A phenylalanine lies in a loop among aliphatic side chains, with aspartates close by, at the site studied here on an Immunity protein 35 domain-containing protein from Chryseobacterium. The binder was a 122-residue nanobody. All structures and changes in binding described here were computed, and none was measured.

Target sequence: MLNNEKMDKIAERYVKKISENINVELIIPNDVIIDKSYGRIYFYGAKDYKKHRLAGNGPFLVRNDTGIVIPFGTAMDVDYYIKGYEDGTWKPASYGVWDPN

Starting nanobody: QVQLVESGGGLVQAGASLRLSCAASGSYDKSYSHSYGWYRQAPGKQRELVAAIFERTGMPNYADSVKGRFTISRDRAKNMVYLQMNSLKPEDTAVYYCNFKEYFRTGTDSSWGQGTQVTVSS

Predicted structure:
Amino acid sequence: MLNNEKMDKIAERYVKKISENINVELIIPNDVIIDKSYGRIYFYGAKDYKKHRLAGNGPFLVRNDTGIVIPFGTAMDVDYYIKGYEDGTWKPASYGVWDPN
Amino acid sequence: QVQLVESGGGLVQAGASLRLSCAASGSYDKSYSHSYGWYRQAPGKQRELVAAIFERTGMPNYADSVKGRFTISRDRAKNMVYLQMNSLKPEDTAVYYCNFKEYFRTGTDSSWGQGTQVTVSS
Repeated sequence: MLNNEKMDKIAERYVKKISENINVELIIPNDVIIDKSYGRIYFYGAKDYKKHRLAGNGPFLVRNDTGIVIPFGTAMDVDYYIKGYEDGTWKPASYGVWDPN
Repeated sequence: QVQLVESGGGLVQAGASLRLSCAASGSYDKSYSHSYGWYRQAPGKQRELVAAIFERTGMPNYADSVKGRFTISRDRAKNMVYLQMNSLKPEDTAVYYCNFKEYFRTGTDSSWGQGTQVTVSS
């Protein structure tokens, strides 16, 4: 089981990859992280949001068993995705799932 | 307990602009982080995110469908949240709700306004 420090580092790597791809500096606020028995859920956005107005930067889950990153969508409230993931009524698109290994 | 009152909805033609306002009042446990947001619900559809803004950082988040057209903003002195909606389309027709979300360690909780109708005709 990955500890919080290891999951946080995976989250930073994930967001850094996005940042490099879109050429926009991104941040992960540390005060809105949601802890679950299966991992941690993170939000992110542009550091300079007055210059860069992102869309589609949905929250994402880092699994504590594998470190796999599961992006949630932005069309719904985060609670919709959390509930759907937990009860199996929502699943991520396979192309969005990121394996950090 | 936080109360939210929306205003500024109405009937407009496609291409027009509207500005929604949300007056926030009341109290909450200040040891938790929070955000303000706008959600919308069209008949027969689920309530969906339009825009949110984290209080501490000011960082906004937008749905793809409104990118470049809508802007969320926060006036802390007046305790107001705004949604500037430009280039309105008929598919923006919905009831718009102001949202206050608290972030607990293991989950979130929301307070909602009663909503304001936005109708965009072609």

Numbering runs sequentially along each chain rather than by an antibody scheme. In the starting model, binder Phe54 and Tyr103 lay against that phenylalanine, target Phe43, and against target Val32. Substitutions always refer to the binder, and each variant was built on the current lead, initially the starting nanobody.

## Variant 1: Y32I

Binder Tyr32, in CDR1, had no persistent contact with the target. Y32I was predicted to strengthen binding and became the current lead. The isoleucine made no lasting contact either, so the interface did not explain the gain.

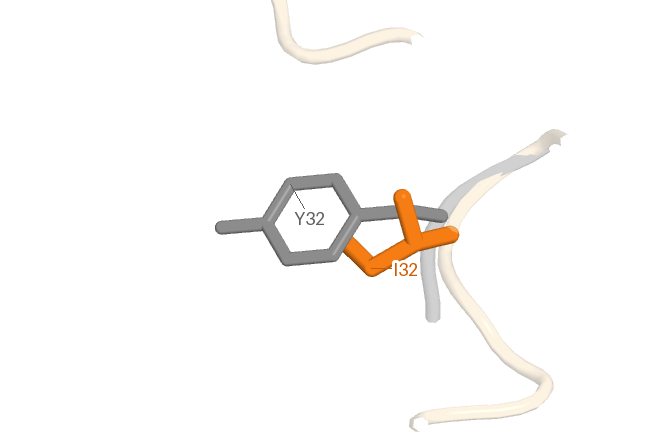
Y32I, with the old side chain gray and the new one orange; target residues, blue in these close-ups, are too distant to appear. Here and below, any dashes link polar atoms that lie close in one sampled model; the description keeps to bonds found in a majority of the models.

## Variant 2: T57L/P60Y/R105E

In CDR2, the Thr57 backbone hydrogen-bonded to target Tyr49, which Pro60 also contacted. CDR3 Arg105 lay against target Asp35 and paired with its backbone. The variant was expected to bind less avidly than the current lead and was discarded.

The pose shifted: binder Leu57 reached target Pro29 and Phe43 to Gly45, binder Tyr60 met target Arg53, and contact with target Met76 disappeared. Binder Glu105 brought a negative charge beside target Asp35, and repulsion may have helped outweigh the new packing.

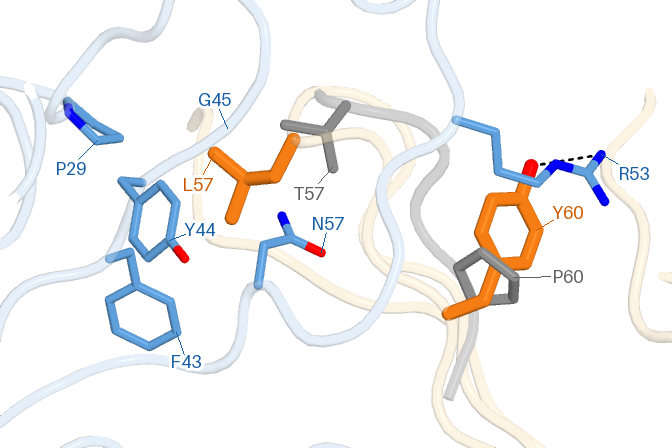
T57L/P60Y near target Pro29, Phe43, Tyr44, Gly45, Arg53 and Asn57, with the old binder laid onto the new pose.

## Variant 3: G58R

CDR2 Gly58 only grazed target Tyr49. Carrying G58R, the binder was predicted to bind worse, and the glycine was kept. The arginine rested on that tyrosine and binder Arg56 gained a hydrogen bond to target Asn30, so contacts did not account for the decline. The loop may have needed glycine's flexibility.

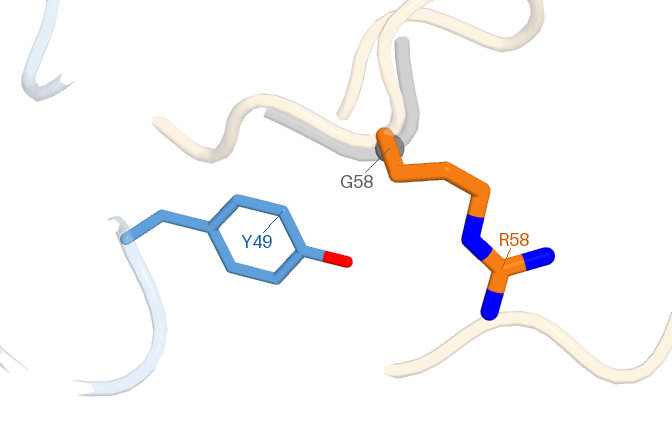
G58R beside target Tyr49.

## Variant 4: S33G/F104L/G107S

CDR1 Ser33 hydrogen-bonded to target Asp31, while CDR3 Phe104 and Gly107 brushed target Ile33 and Ile34, respectively. Modelled binding improved, and all three substitutions were carried forward.

The new residues made only marginal contact, but binder Tyr103 now reached target Ile34, Tyr62 lay against target Arg53, and Arg56 hydrogen-bonded to target Asn30. The loops may have settled more favorably, although no single substitution could be credited.

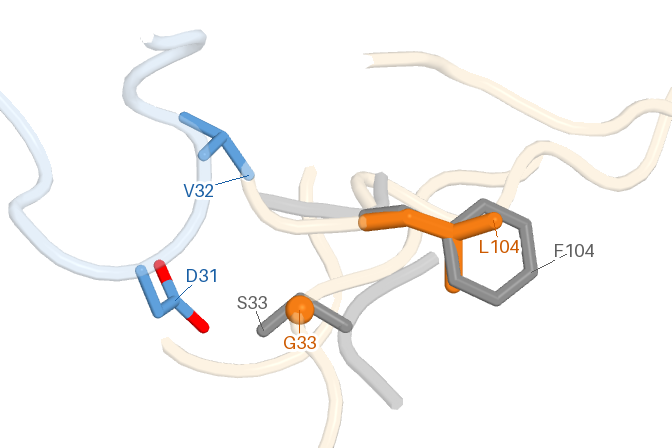
S33G/F104L with target Asp31 and Val32.

## Variant 5: F54W/K101S/L104Y

CDR2 Phe54 covered target Val32 and Phe43, CDR3 Lys101 formed salt bridges with target Asp77 and Asp79, and Leu104 skimmed target Ile33. In the prediction, the substitutions appeared to compromise binding severely, and they were dropped. No reliable complex emerged. Loss of the lysine's charge or crowding by tryptophan could have been responsible.

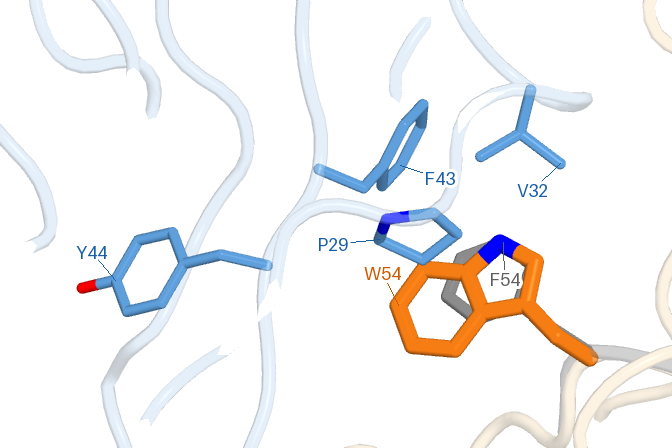
F54W near target Pro29, Val32, Phe43 and Tyr44.

## Variant 6: H34K/T57D/R105D

CDR1 His34 lightly touched target Val32, Thr57 bordered target Pro29 and Tyr49, and Arg105 paired with the backbone of target Asp35. The predicted consequence was greatly weakened binding, and the lead stood. The binder could not be placed with confidence. As in variant 2, an acid at position 105 may have been repelled by target Asp35.

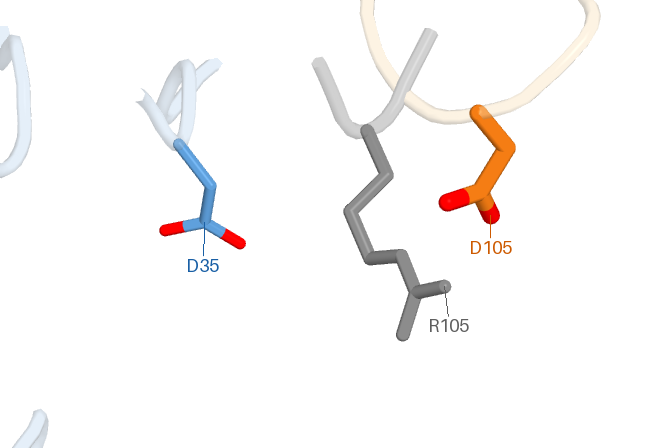
R105D beside target Asp35, with the variant laid onto the earlier pose.

## Variant 7: H34F/T57D/Y103D

His34 and Thr57 were peripheral, whereas CDR3 Tyr103 lay across target Val32, Ile34 and Phe43. The variant was expected to bind far less avidly and was set aside. Its pose was uncertain. Replacing an aromatic ring with a carboxylate against this nonpolar patch was plausibly costly, since the charge would shed water without finding a partner.

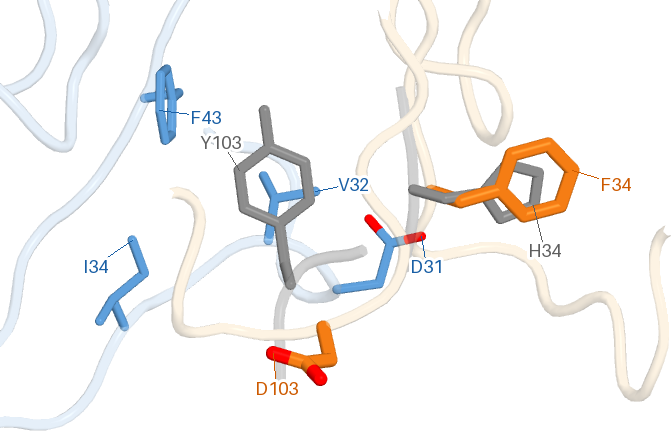
H34F/Y103D near target Asp31, Val32, Ile34 and Phe43, with the variant laid onto the earlier pose.

## Variant 8: K30S/M59I/P60I

CDR1 Lys30 had no regular partner. In CDR2, Met59 contacted target Ile27, Pro29, Tyr44 and Gly45, and Pro60 rested on target Tyr49. With these substitutions the binder was predicted to bind better, and it became the current lead.

Ser30 stayed clear of the target, while both isoleucines preserved the earlier packing. Ile60, which unlike proline has an amide hydrogen, added a backbone hydrogen bond to target Asn57. Binder Thr57 settled against target Ile27 and Pro29, and binder Tyr62 against target Leu54. A closer CDR2 fit was the likely explanation, though the substitutions were not separated.

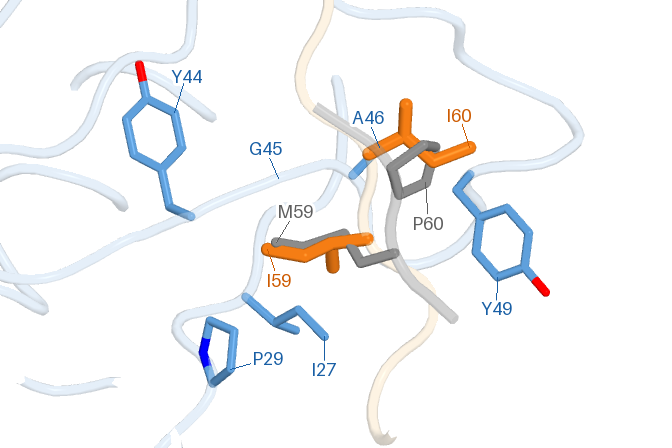
M59I/P60I among target Ile27, Pro29, Tyr44, Gly45, Ala46 and Tyr49.

## Variant 9: Y103M/R105Y/T106D

Tyr103 covered the patch around target Phe43, while the backbones of Arg105 and Thr106 hydrogen-bonded to target Asp35 and Lys36. Computed binding deteriorated sharply, and the variant was abandoned. No dependable pose was found. Methionine is hydrophobic but lacks a flat ring, and the other changes may have disturbed the backbone pairing.

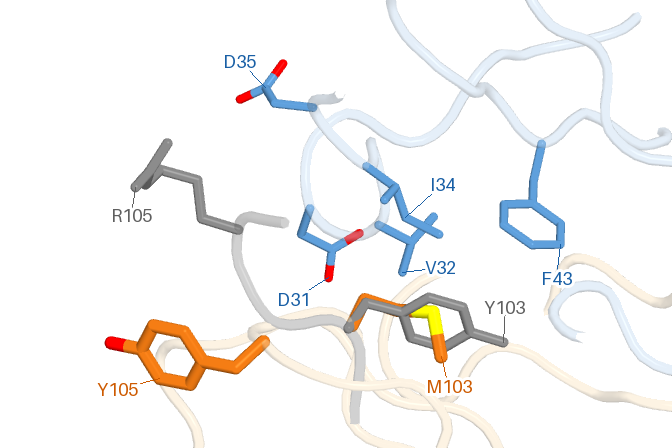
Y103M/R105Y near target Asp31, Val32, Ile34, Asp35 and Phe43, with the variant laid onto the earlier pose.

## Variant 10: S30T/G33S/T108S

Ser30 lay away from the interface, and Gly33 grazed target Asp31 and Val32. CDR3 Thr108 contacted target Ile34 and hydrogen-bonded to target Asp79. These conservative changes appeared to compromise predicted binding severely and were not kept. The model gave no trustworthy pose. Serine retains threonine's hydroxyl but not its methyl group, which may have mattered against target Ile34.

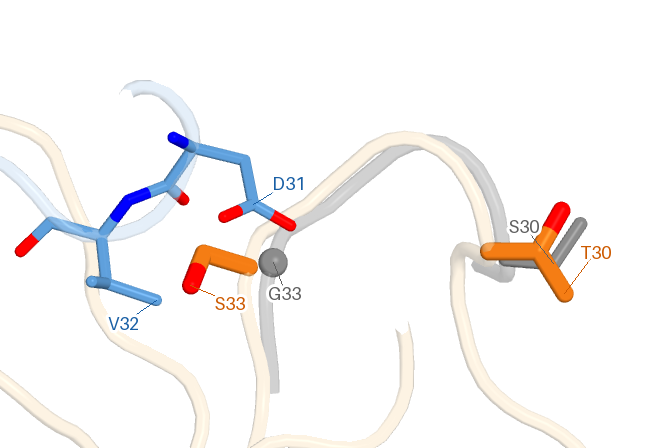
S30T/G33S with target Asp31 and Val32, the variant laid onto the earlier pose.

## Variant 11: H34N/F54W/K101G

His34 skirted target Val32, Phe54 lay on target Val32 and Phe43, and Lys101 bridged target Asp77 and Asp79. Binding was predicted to be much weaker, leaving the lead unchanged. The complex was again poorly defined. Like variant 5, this one both enlarged the ring and removed the lysine, so the two effects remained entangled.

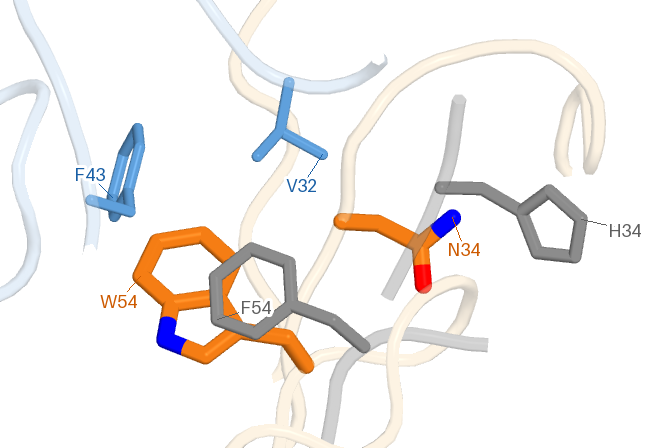
H34N/F54W beside target Val32 and Phe43.

## Variant 12: I59T/I60W/Y103R

Ile59 occupied the surface around target Ile27 and Pro29, Ile60 met target Tyr49 and Asn57, and Tyr103 covered target Phe43. The variant was likely, by computation, to bind far less avidly and was rejected. No convincing pose remained. Added polarity at positions 59 and 103, or bulk at 60, could have spoiled the nonpolar packing.

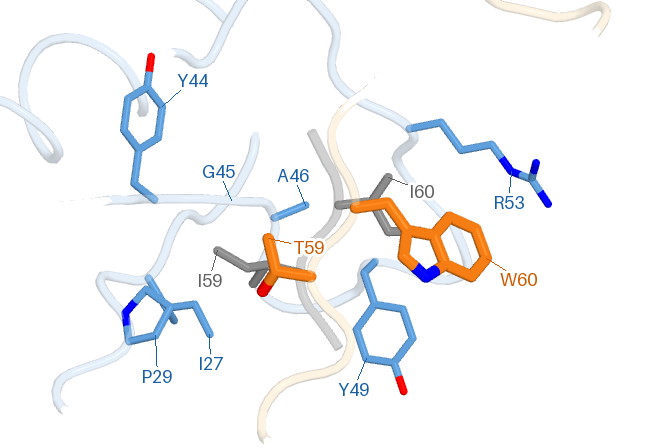
I59T/I60W among target Ile27, Pro29, Tyr44, Gly45, Ala46, Tyr49 and Arg53.

## Variant 13: L104G/R105F/S107K

Leu104 and Ser107 brushed target Ile33 and Ile34, and Arg105 paired with the backbone of target Asp35. Carrying these substitutions, the binder was predicted to bind worse, so the lead was retained.

Phe105 kept the backbone bond and lay against the aspartate, while Gly104 and Lys107 remained marginal. Binder Tyr62 lost target Leu54. Removing the positive charge near target Asp35, or loosening the loop with glycine, may have contributed.

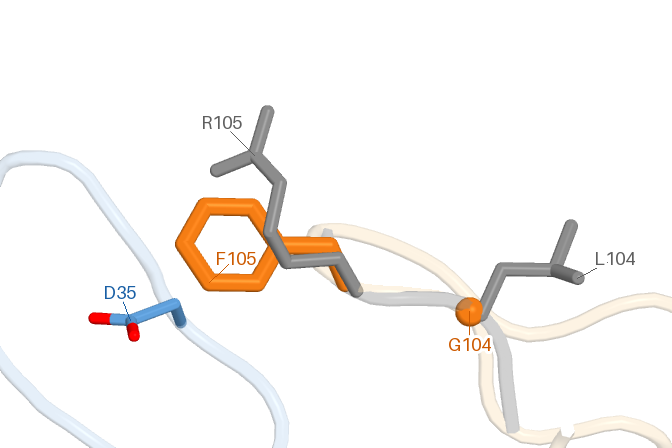
L104G/R105F with target Asp35.

## Variant 14: K101S

Lys101 paired with target Asp77 and Asp79. With K101S alone, modelled binding deteriorated steeply, and the lysine stayed. No credible pose survived. Serine is short and uncharged, so the salt bridges were probably central to the interface. Their loss could have sufficed to explain variants 5 and 11, leaving the effect of F54W unknown.

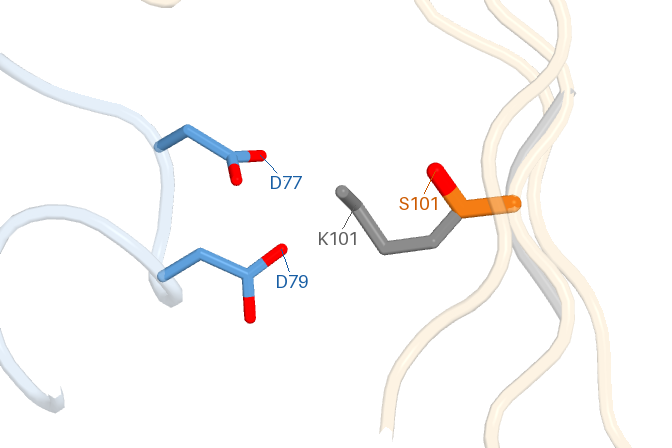
K101S beside target Asp77 and Asp79, with the variant laid onto the earlier pose.

## Variant 15: G33D/Y103H/S107T

Gly33 bordered target Asp31 and Val32, Tyr103 spanned the nonpolar patch, and Ser107 grazed target Ile34. The substitutions appeared to undermine predicted binding heavily and were discarded. The binder's placement was unreliable. Histidine offers a smaller, more polar ring, and the new aspartate may have been repelled by target Asp31.

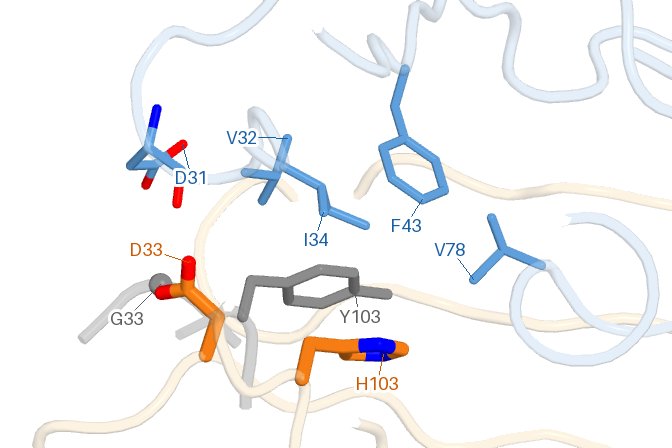
G33D/Y103H near target Asp31, Val32, Ile34, Phe43 and Val78.

## Variant 16: G33K/N61S/T108F

Gly33 lay near target Asp31, CDR2 Asn61 contacted target Asn57, and Thr108 engaged target Ile34 and Asp79. The computed result was far weaker binding, and the lead held. No pose could be assigned securely. Phenylalanine removed the hydroxyl at position 108 and added bulk, one possible cause among the three changes.

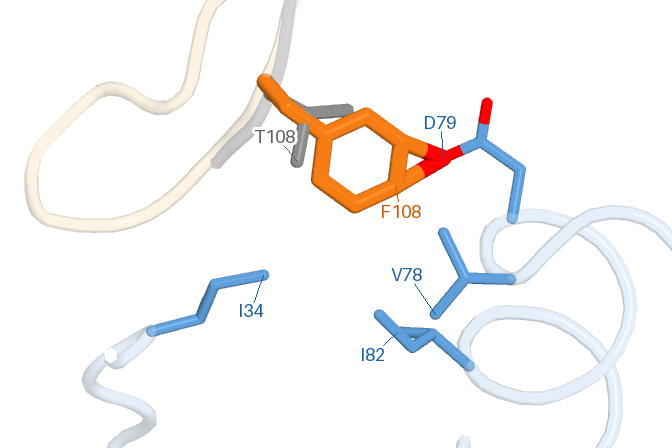
T108F among target Ile34, Val78, Asp79 and Ile82.

## Variant 17: G33S

Gly33 made only glancing contact with target Asp31 and Val32. The G33S variant was expected to bind about as well as the current lead, which was kept.

Serine restored the hydrogen bonds to target Asp31, but binder Tyr103 lost target Ile34, perhaps an even exchange. This suggested that the loss in variant 10 involved S30T or T108S, and that S33G alone might not explain variant 4.

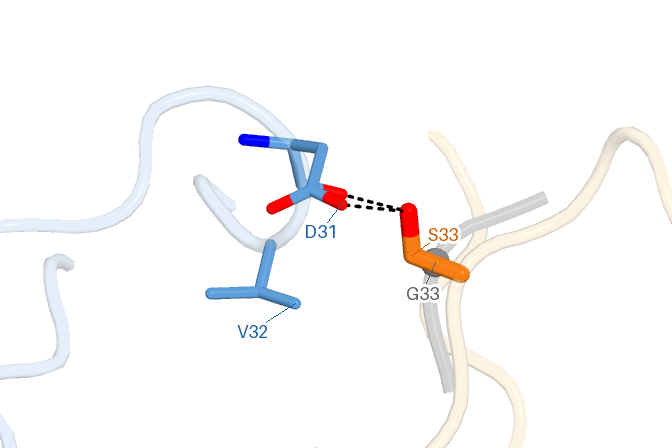
G33S beside target Asp31 and Val32.

## The final design and its site

Variant 8 was the best design overall, carrying K30S/Y32I/S33G/M59I/P60I/F104L/G107S. It was predicted to bind far better than the starting nanobody, with a confidently modelled interface.

Final nanobody: QVQLVESGGGLVQAGASLRLSCAASGSYDSSIGHSYGWYRQAPGKQRELVAAIFERTGIINYADSVKGRFTISRDRAKNMVYLQMNSLKPEDTAVYYCNFKEYLRTSTDSSWGQGTQVTVSS

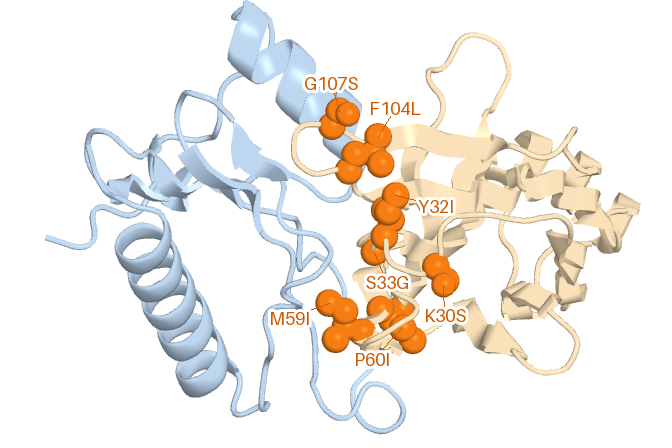
The final complex, with the target pale blue, the binder pale orange and side chains that differ from the start as orange spheres.

The predictions most clearly favored lysine at binder position 101, facing target Asp77 and Asp79. Less directly, since these positions changed only alongside others, they favored Phe54 and Tyr103 over the target's Val32, Ile34 and Phe43 patch, threonine at 108 between target Ile34 and Asp79, and arginine at 105 beside target Asp35. In CDR2, the preferred binder had isoleucines at 59 and 60 against target Ile27, Pro29 and Tyr49, while position 33 in CDR1 accepted glycine or serine. Untested contacts included binder Arg56 with target Asp31 and the framework's hold on target Arg53 to Gly56 and Thr74 to Asp77.

The predictions argued against removing Lys101 or replacing Gly58 with arginine and, more tentatively, against acids facing target Asp31 or Asp35 and any of the replacements tried for Tyr103 or Thr108.